# Exploring a minibinder for S-adenosylmethionine decarboxylase proenzyme

Target, S-adenosylmethionine decarboxylase proenzyme: MKALGKHIIIELWGCDREMLDSQEVVEKALVEATEKCNATLLKVVTHKFAPQGVSGVAVIAESHISIHTWPELGYAALDIFTCGNADPYNGIPVFKEYFRASKANIMEIKRGVNFD

Starting binder: GSSSVSEEELQFLLSLRARHIREEAKKMGRKDEIVKIMARTSLARMKNEGLGEELKEEREFLESLL

A model of the two together, with the target as the first chain:
């Protein structure tokens, strides 16, 4: 297979702490980001921790989006891996808007090329 | 806060948080105060969920940062 997966790591800083600590908001963000990335959502798993913080994963055909929040730091870590026609960069504005992030650091990881 | 996730899913989510902290420790330094906050709170979450033994490798790594 010649297809390359695109894998981006996103760090959001300066986020709204109440939004980061809301399981409902994290779940909505995962669903909307999957849609904006032109990916097919299979399942969403989220969990709210005590005393604060949410983790979640959107399971996508042959890929995923994950998020882990630290409301105590105003910080979220995201991992968007997509294949095929999906574009992981389209997910970034969704998360920035839901969490009202003031800063985003993005790192792209290229995954294997068939012609190595 | 409780959730509807299975124990397996919960272990997976906590292991991913620990993996992220490992990468932040490489990037920011093992003694960075933000890394220590992430480690301390993740350890508390593992304890609150009763998963310290199931996540022993992750727990020991996080403890090493404190």
């Amino acid at each position: 297979m010649k297809a390359l997966g695109k894998h981006i790591i996103i760090e959001l800083w300066g986020c709204d702490r109440e939004m980061l600590d809301s399981q409902e908001v994290v779940e909505k963000a995962l669903v909307e980001a999957t849609e904006k990335c032109n990916a097919t959502l299979l399942k969403v798993v989220t969990h709210k921790f005590a005393p604060q913080g949410v983790s979640g994963v959107a399971v996508i055909a042959e890929s995923h989006i994950s998020i882990h929040t630290w409301p105590e730091l105003g910080y979220a870590a995201l991992d968007i891996f997509t294949c095929g026609n999906a574009d992981p960069y389209n997910g970034i504005p969704v998360f920035k808007e839901y969490f009202r992030a003031s800063k985003a650091n993005i790192m792209e990881i290229k995954r294997g090329v068939n012609f190595d | 806060g409780s959730s509807s996730v299975s124990e397996e899913e919960l272990q997976f989510l906590l292991s991913l948080r620990a993996r992220h902290i490992r990468e932040e420790a490489k990037k920011m330094g093992r003694k960075d105060e933000i890394v220590k906050i992430m480690a301390r709170t993740s350890l508390a979450r593992m304890k609150n969920e009763g998963l310290g033994e199931e996540l022993k490798e992750e727990r020991e790594f996080l403890e090493s940062l404190l």

All structures and binding outcomes here are computed, not measured.

## Round 1: M38Q

Met38, in the binder's second helix, rests against target Trp70, Leu73 and Tyr75. Does M38Q improve on the starting design?

Result: No, predicted binding declines. Glutamine touches only Trp70, and binder Met28 loses target Trp13. A polar amide probably suits this hydrophobic patch poorly.

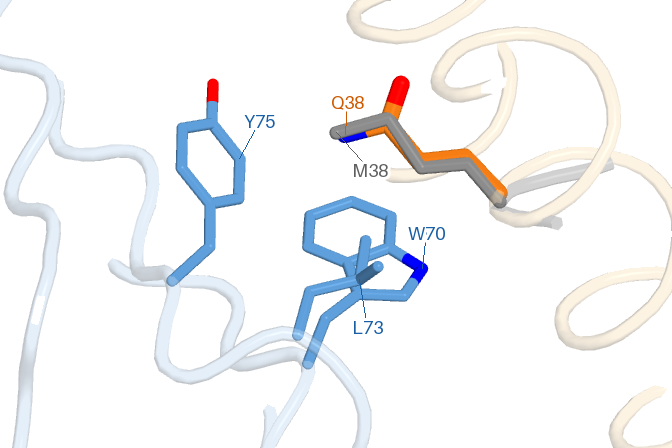
M38Q (old side chain gray, new orange) with target Trp70, Leu73 and Tyr75 (blue). Dashes in these pictures mark polar contacts in a single prediction; a bond that most other predictions lack is treated as absent in the text.

## Round 2: E24D

Glu24, in the binder's first helix, hydrogen-bonds to target Tyr75 near the similarly charged Glu11. Does E24D raise, lower or preserve binding?

Result: It lowers predicted binding. Aspartate keeps both interactions, while binder Met28 loses target Trp13. Shortening may strain local packing without relieving the repulsion.

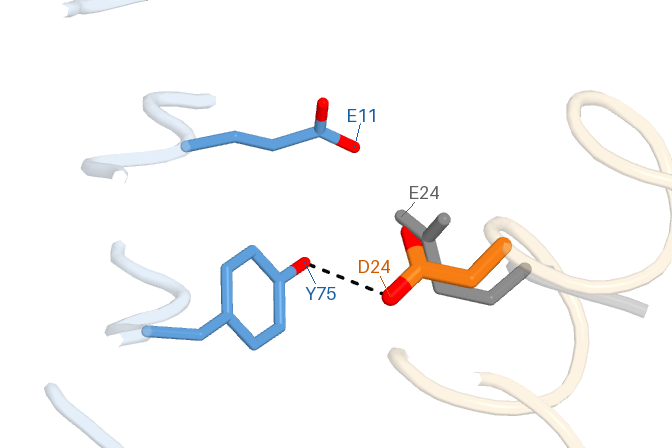
E24D with target Glu11 and Tyr75.

## Round 3: R45K

Binder Arg45, in helix 2, touches target Phe49, hydrogen-bonds to Gln52's backbone and forms a salt bridge with Glu72. Is R45K worth pursuing?

Result: Yes, it is predicted to bind far better and becomes the parent sequence for subsequent substitutions. Lysine keeps the Phe49 and Gln52 contacts but loses the salt bridge. The contacts alone do not explain the gain.

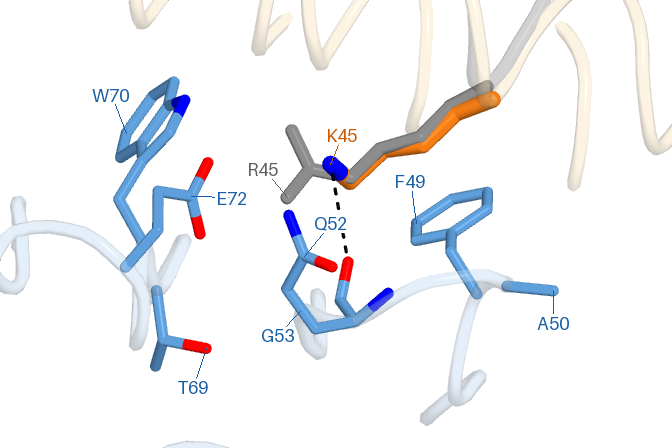
R45K with target Phe49, Gln52 and Glu72.

## Round 4: L10V

Binder Leu10, in helix 1, lies against target His47 and Phe49. Is it true that L10V would impair recognition?

Result: No, modelled recognition improves, and L10V joins the parent sequence. Valine touches only His47, against which binder Glu49 now also packs. The smaller side chain may let its neighbours settle closer.

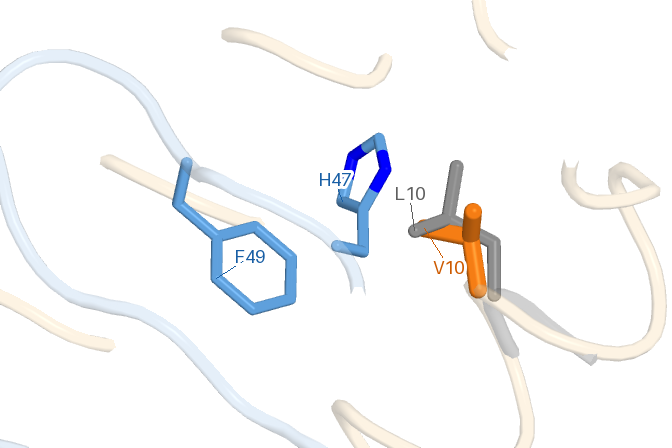
L10V with target His47 and Phe49.

## Round 5: A44W and N48I

In binder helix 2, Ala44 has no lasting contact, while Asn48 hydrogen-bonds to target Ala50's backbone. Would you keep or drop A44W with N48I?

Result: Drop the pair; predicted binding suffers. Tryptophan reaches target Pro51, and isoleucine touches Ala50 without the hydrogen bond. That loss may matter, though either substitution could be responsible.

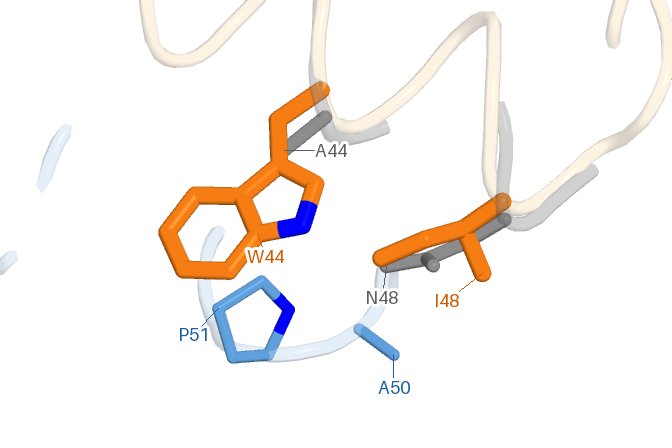
A44W and N48I with target Ala50 and Pro51.

## Round 6: E9R

Binder Glu9, in helix 1, forms a salt bridge with target Lys43 and touches Val45. Does E9R make the association less stable?

Result: Yes, it is predicted to be far less stable. The binder cannot be placed reliably, so its contacts are unknown. Repulsion between arginine and Lys43 is a plausible cause.

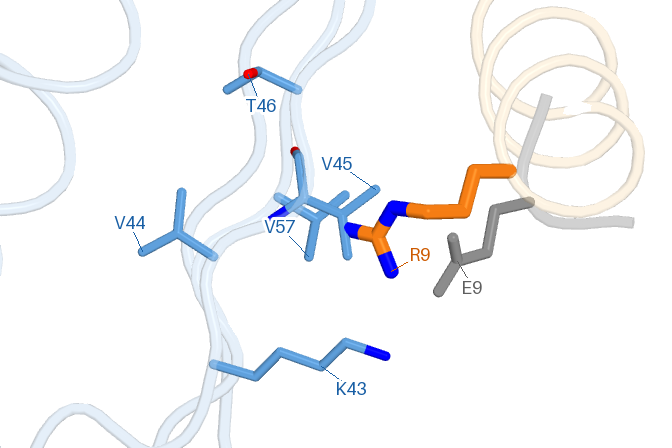
E9R overlaid on the parent's pose, with target Lys43 and Val45.

## Round 7: N48F and E49F

In binder helix 2, Asn48 bonds to target Ala50's backbone, while Glu49 hydrogen-bonds to target His47 and touches both it and Phe49. Does N48F with E49F improve on the parent sequence?

Result: No, predicted binding declines sharply, and no dependable arrangement emerges. Phenylalanine side chains cannot supply those hydrogen bonds and may crowd the site; their separate effects are unknown.

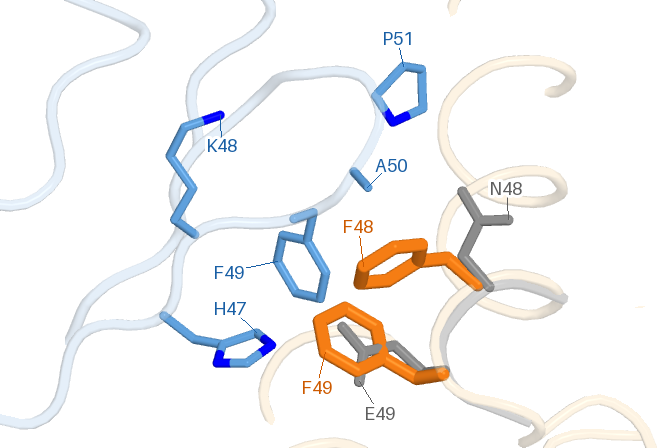
N48F and E49F overlaid on the parent's pose, with target His47, Phe49 and Ala50.

## Round 8: R17Y

Binder Arg17, in helix 1, lies against target His68 and Trp70, hydrogen-bonding to Ser55 and the backbones of Val54 and Thr69. Does R17Y raise, lower or preserve binding?

Result: It greatly lowers predicted binding. Tyrosine keeps the packing and backbone bonds and adds target Phe49, but touches Ser55 without bonding. A rigid, neutral ring probably replaces arginine's branched, charged tip poorly.

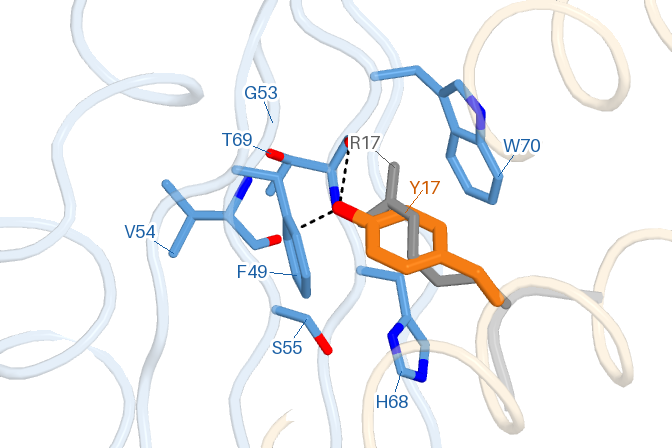
R17Y with target Val54, Ser55, His68, Thr69 and Trp70.

## Round 9: R17K and K27R

Along binder helix 1 from Arg17 and its hydrogen bonds, Lys27 forms a salt bridge with target Glu11. Is R17K with K27R worth pursuing?

Result: No, it is predicted to bind worse. Lys17 still touches target His68 and Trp70 but loses the hydrogen bonds; Arg27 keeps the bridge and adds target Met107. The lost bonds may be responsible, but other contacts shift too, and neither substitution is isolated.

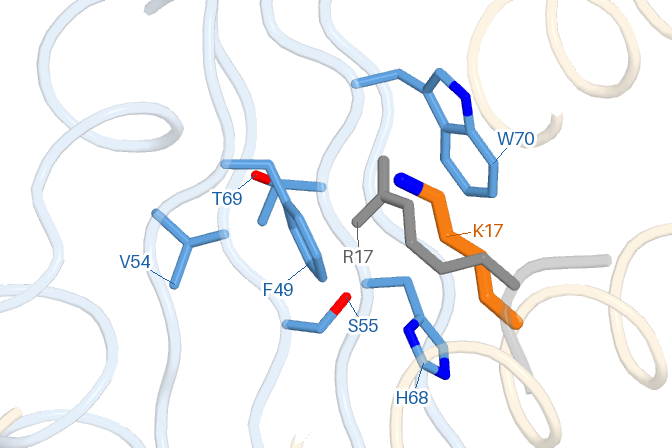
R17K with target Ser55, His68 and Trp70.

## Round 10: E24M and A44E

Binder Glu24 sits near target Glu11, while binder Ala44 has no consistent partner. Is it true that E24M with A44E would impair recognition?

Result: No, modelled recognition improves, and both enter the parent sequence. Met24 grazes target Glu11 and Tyr75, and Glu44 meets target Pro51. Relief of charge repulsion, added packing or both may contribute.

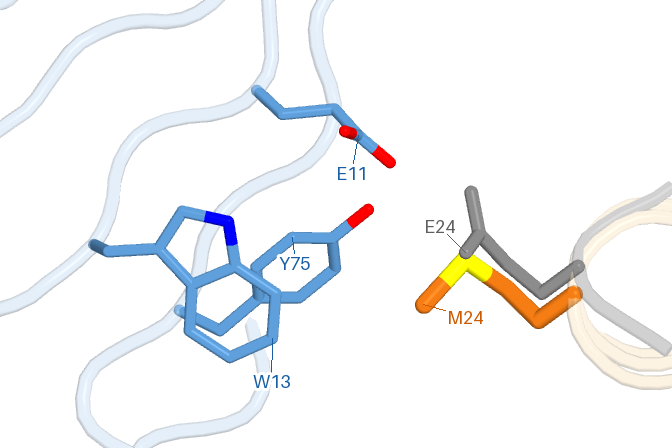
E24M with target Glu11, Trp13 and Tyr75.

## Round 11: S4N and V5A

In the binder's opening loop, Ser4 lacks a regular contact, and Val5 brushes target Val45, Thr46 and His47. Would you keep or drop S4N with V5A?

Result: Either way; predicted binding hardly shifts, so the parent stays. Asn4 hydrogen-bonds to target Gln23, while Ala5 touches target His47 and bonds backbone to backbone with Thr46. Loop flexibility may offset these additions.

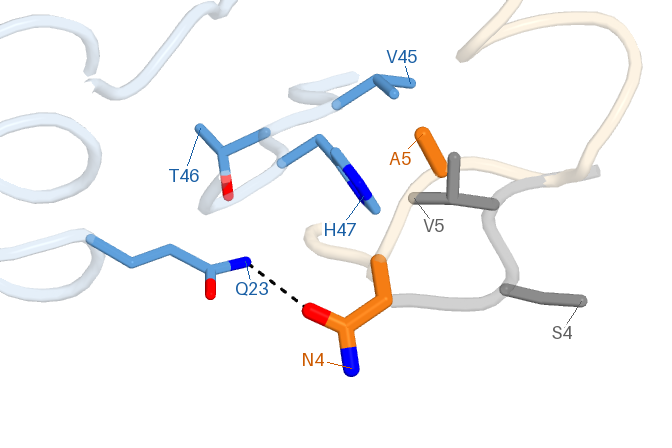
S4N and V5A with target Gln23, Val45, Thr46 and His47.

## Round 12: S4N

Binder Ser4 has no steady partner in the parent sequence. Does S4N alone make the association less stable?

Result: No, computed stability is about the same, and Ser4 stays. Asparagine makes no lasting contact, suggesting that its bond to target Gln23 depends on V5A.

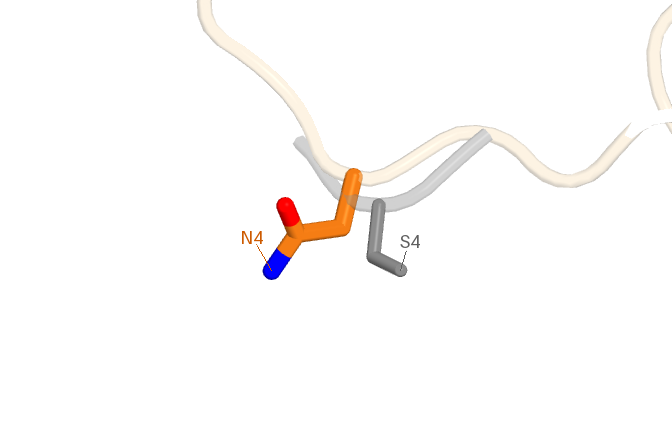
S4N, with no target residue close enough to draw.

## Round 13: E9M

Binder Glu9 still pairs with target Lys43 and touches Val45. Does E9M improve on the parent sequence?

Result: No, predicted binding is on a par, and Glu9 stays. Methionine keeps the Val45 contact without the salt bridge. The bridge therefore seems dispensable, pointing to arginine's charge or shape as the trouble in round 6.

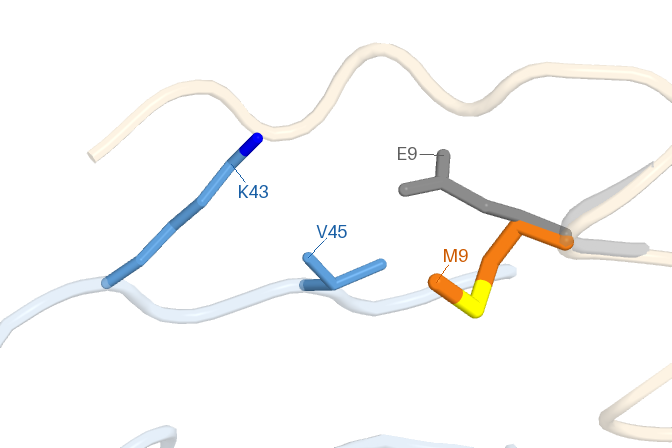
E9M with target Lys43 and Val45.

## Round 14: I37T

Binder Ile37, in helix 2, leans on target Leu73. Does I37T raise, lower or preserve binding?

Result: It roughly preserves predicted binding and is not adopted. Threonine still touches Leu73, so a smaller branched side chain apparently suffices.

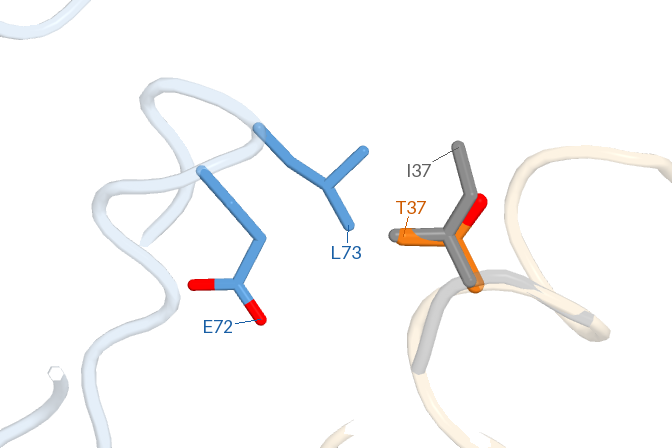
I37T with target Glu72 and Leu73.

## Round 15: L14Y and I21L

In binder helix 1, Leu14 meets target Phe49 and Ile21 meets target Trp70. Is L14Y with I21L worth pursuing?

Result: No, it is predicted to bind far worse. Tyr14 retains Phe49, Leu21 loses Trp70, and binder Leu13 gains target Thr46, His47 and Gly56. Tyrosine's bulk or leucine's different branching may shift the helix.

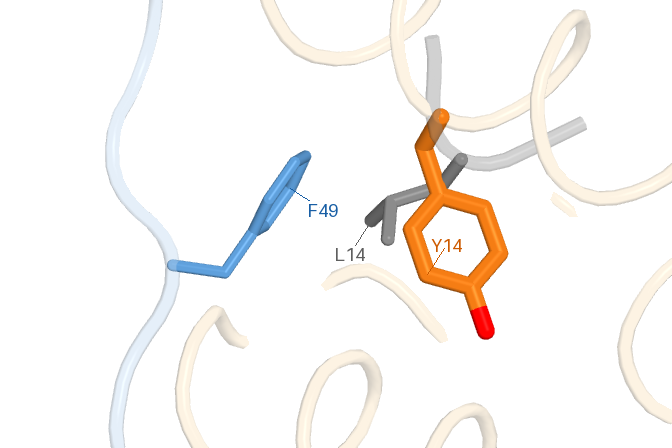
L14Y with target Phe49.

## Round 16: T41S

Binder Thr41, in helix 2, packs against and hydrogen-bonds to target Glu72. Is it true that T41S would impair recognition?

Result: No, modelled recognition holds steady, and Thr41 stays. Serine keeps the bond without the packing, suggesting that threonine's methyl group contributes little.

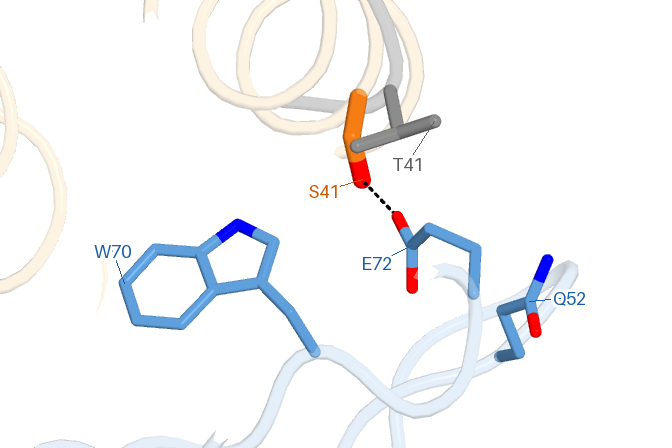
T41S with target Gln52, Trp70 and Glu72.

## Round 17: R17Y

In the current parent, binder Arg17 retains its hydrogen bonds and touches target Phe49, His68 and Trp70. Would you keep or drop R17Y here?

Result: Drop it; predicted binding suffers heavily. Tyrosine again keeps the backbone bonds but loses the bond to target Ser55. New contacts elsewhere, including binder Ser2 with target Glu27, apparently cannot compensate.

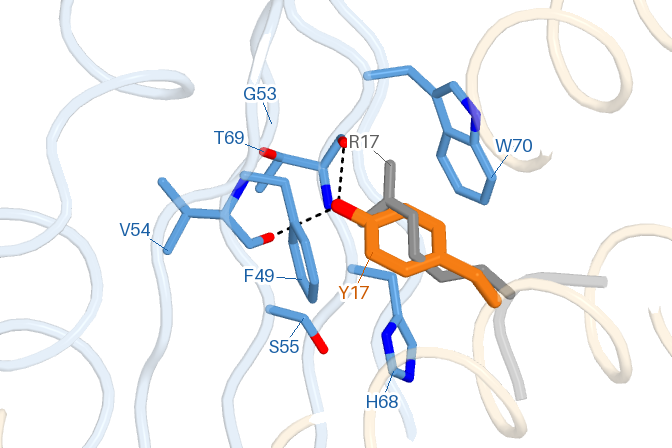
R17Y with target Phe49, Ser55, His68 and Trp70.

## Round 18: R17M

Binder Arg17 combines packing against aromatic rings with hydrogen bonds to target Val54, Ser55 and Thr69. Does R17M make the association less stable?

Result: Yes, computed stability falls, and Arg17 stays. Methionine keeps the packing but none of those bonds, and binder Lys45 loses its bond to target Gln52. Packing alone seems insufficient here.

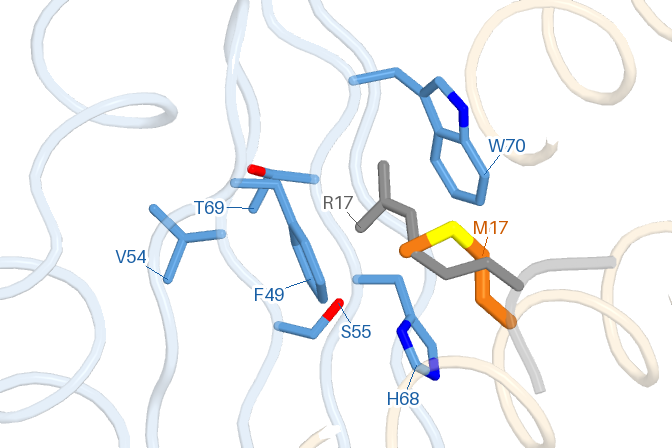
R17M with target Phe49, Val54, Ser55 and Trp70.

## What this target wants from a binder

The best design carries L10V, E24M, A44E and R45K and is predicted to bind far better than the start, with a confidently modelled interface.

Final binder: GSSSVSEEEVQFLLSLRARHIREMAKKMGRKDEIVKIMARTSLEKMKNEGLGEELKEEREFLESLL

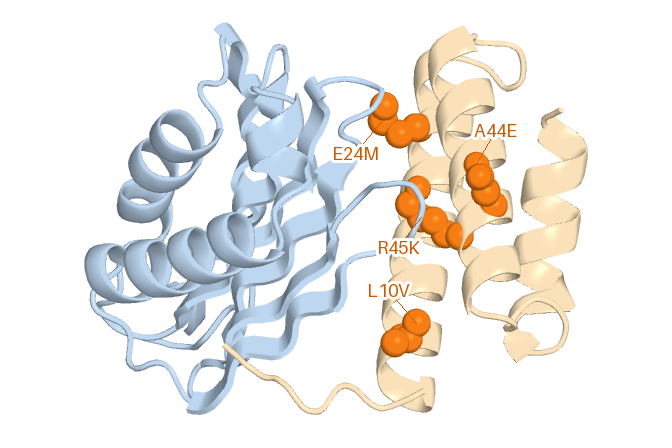
The final complex, with the target pale blue, the binder pale orange and the changed side chains as orange spheres.

The predictions favor arginine at binder position 17, hydrogen-bonded to target Ser55 and nearby backbone. Around it, they favor retaining hydrophobic Leu14, Ile21 and Met38 against target Phe49, Trp70, Leu73 and Tyr75, and polar Asn48 and Glu49 beside target Ala50 and His47. Of these surrounding positions, only 38 is tested alone.

Lysine at binder position 45 brings the largest predicted gain, with further gains from valine at 10 and from Met24 paired with Glu44. Positions 4, 5, 37 and 41 tolerate the modest substitutions tried. The predictions argue against arginine at 9, aspartate at 24, glutamine at 38, paired phenylalanines at 48 and 49, and replacing Arg17.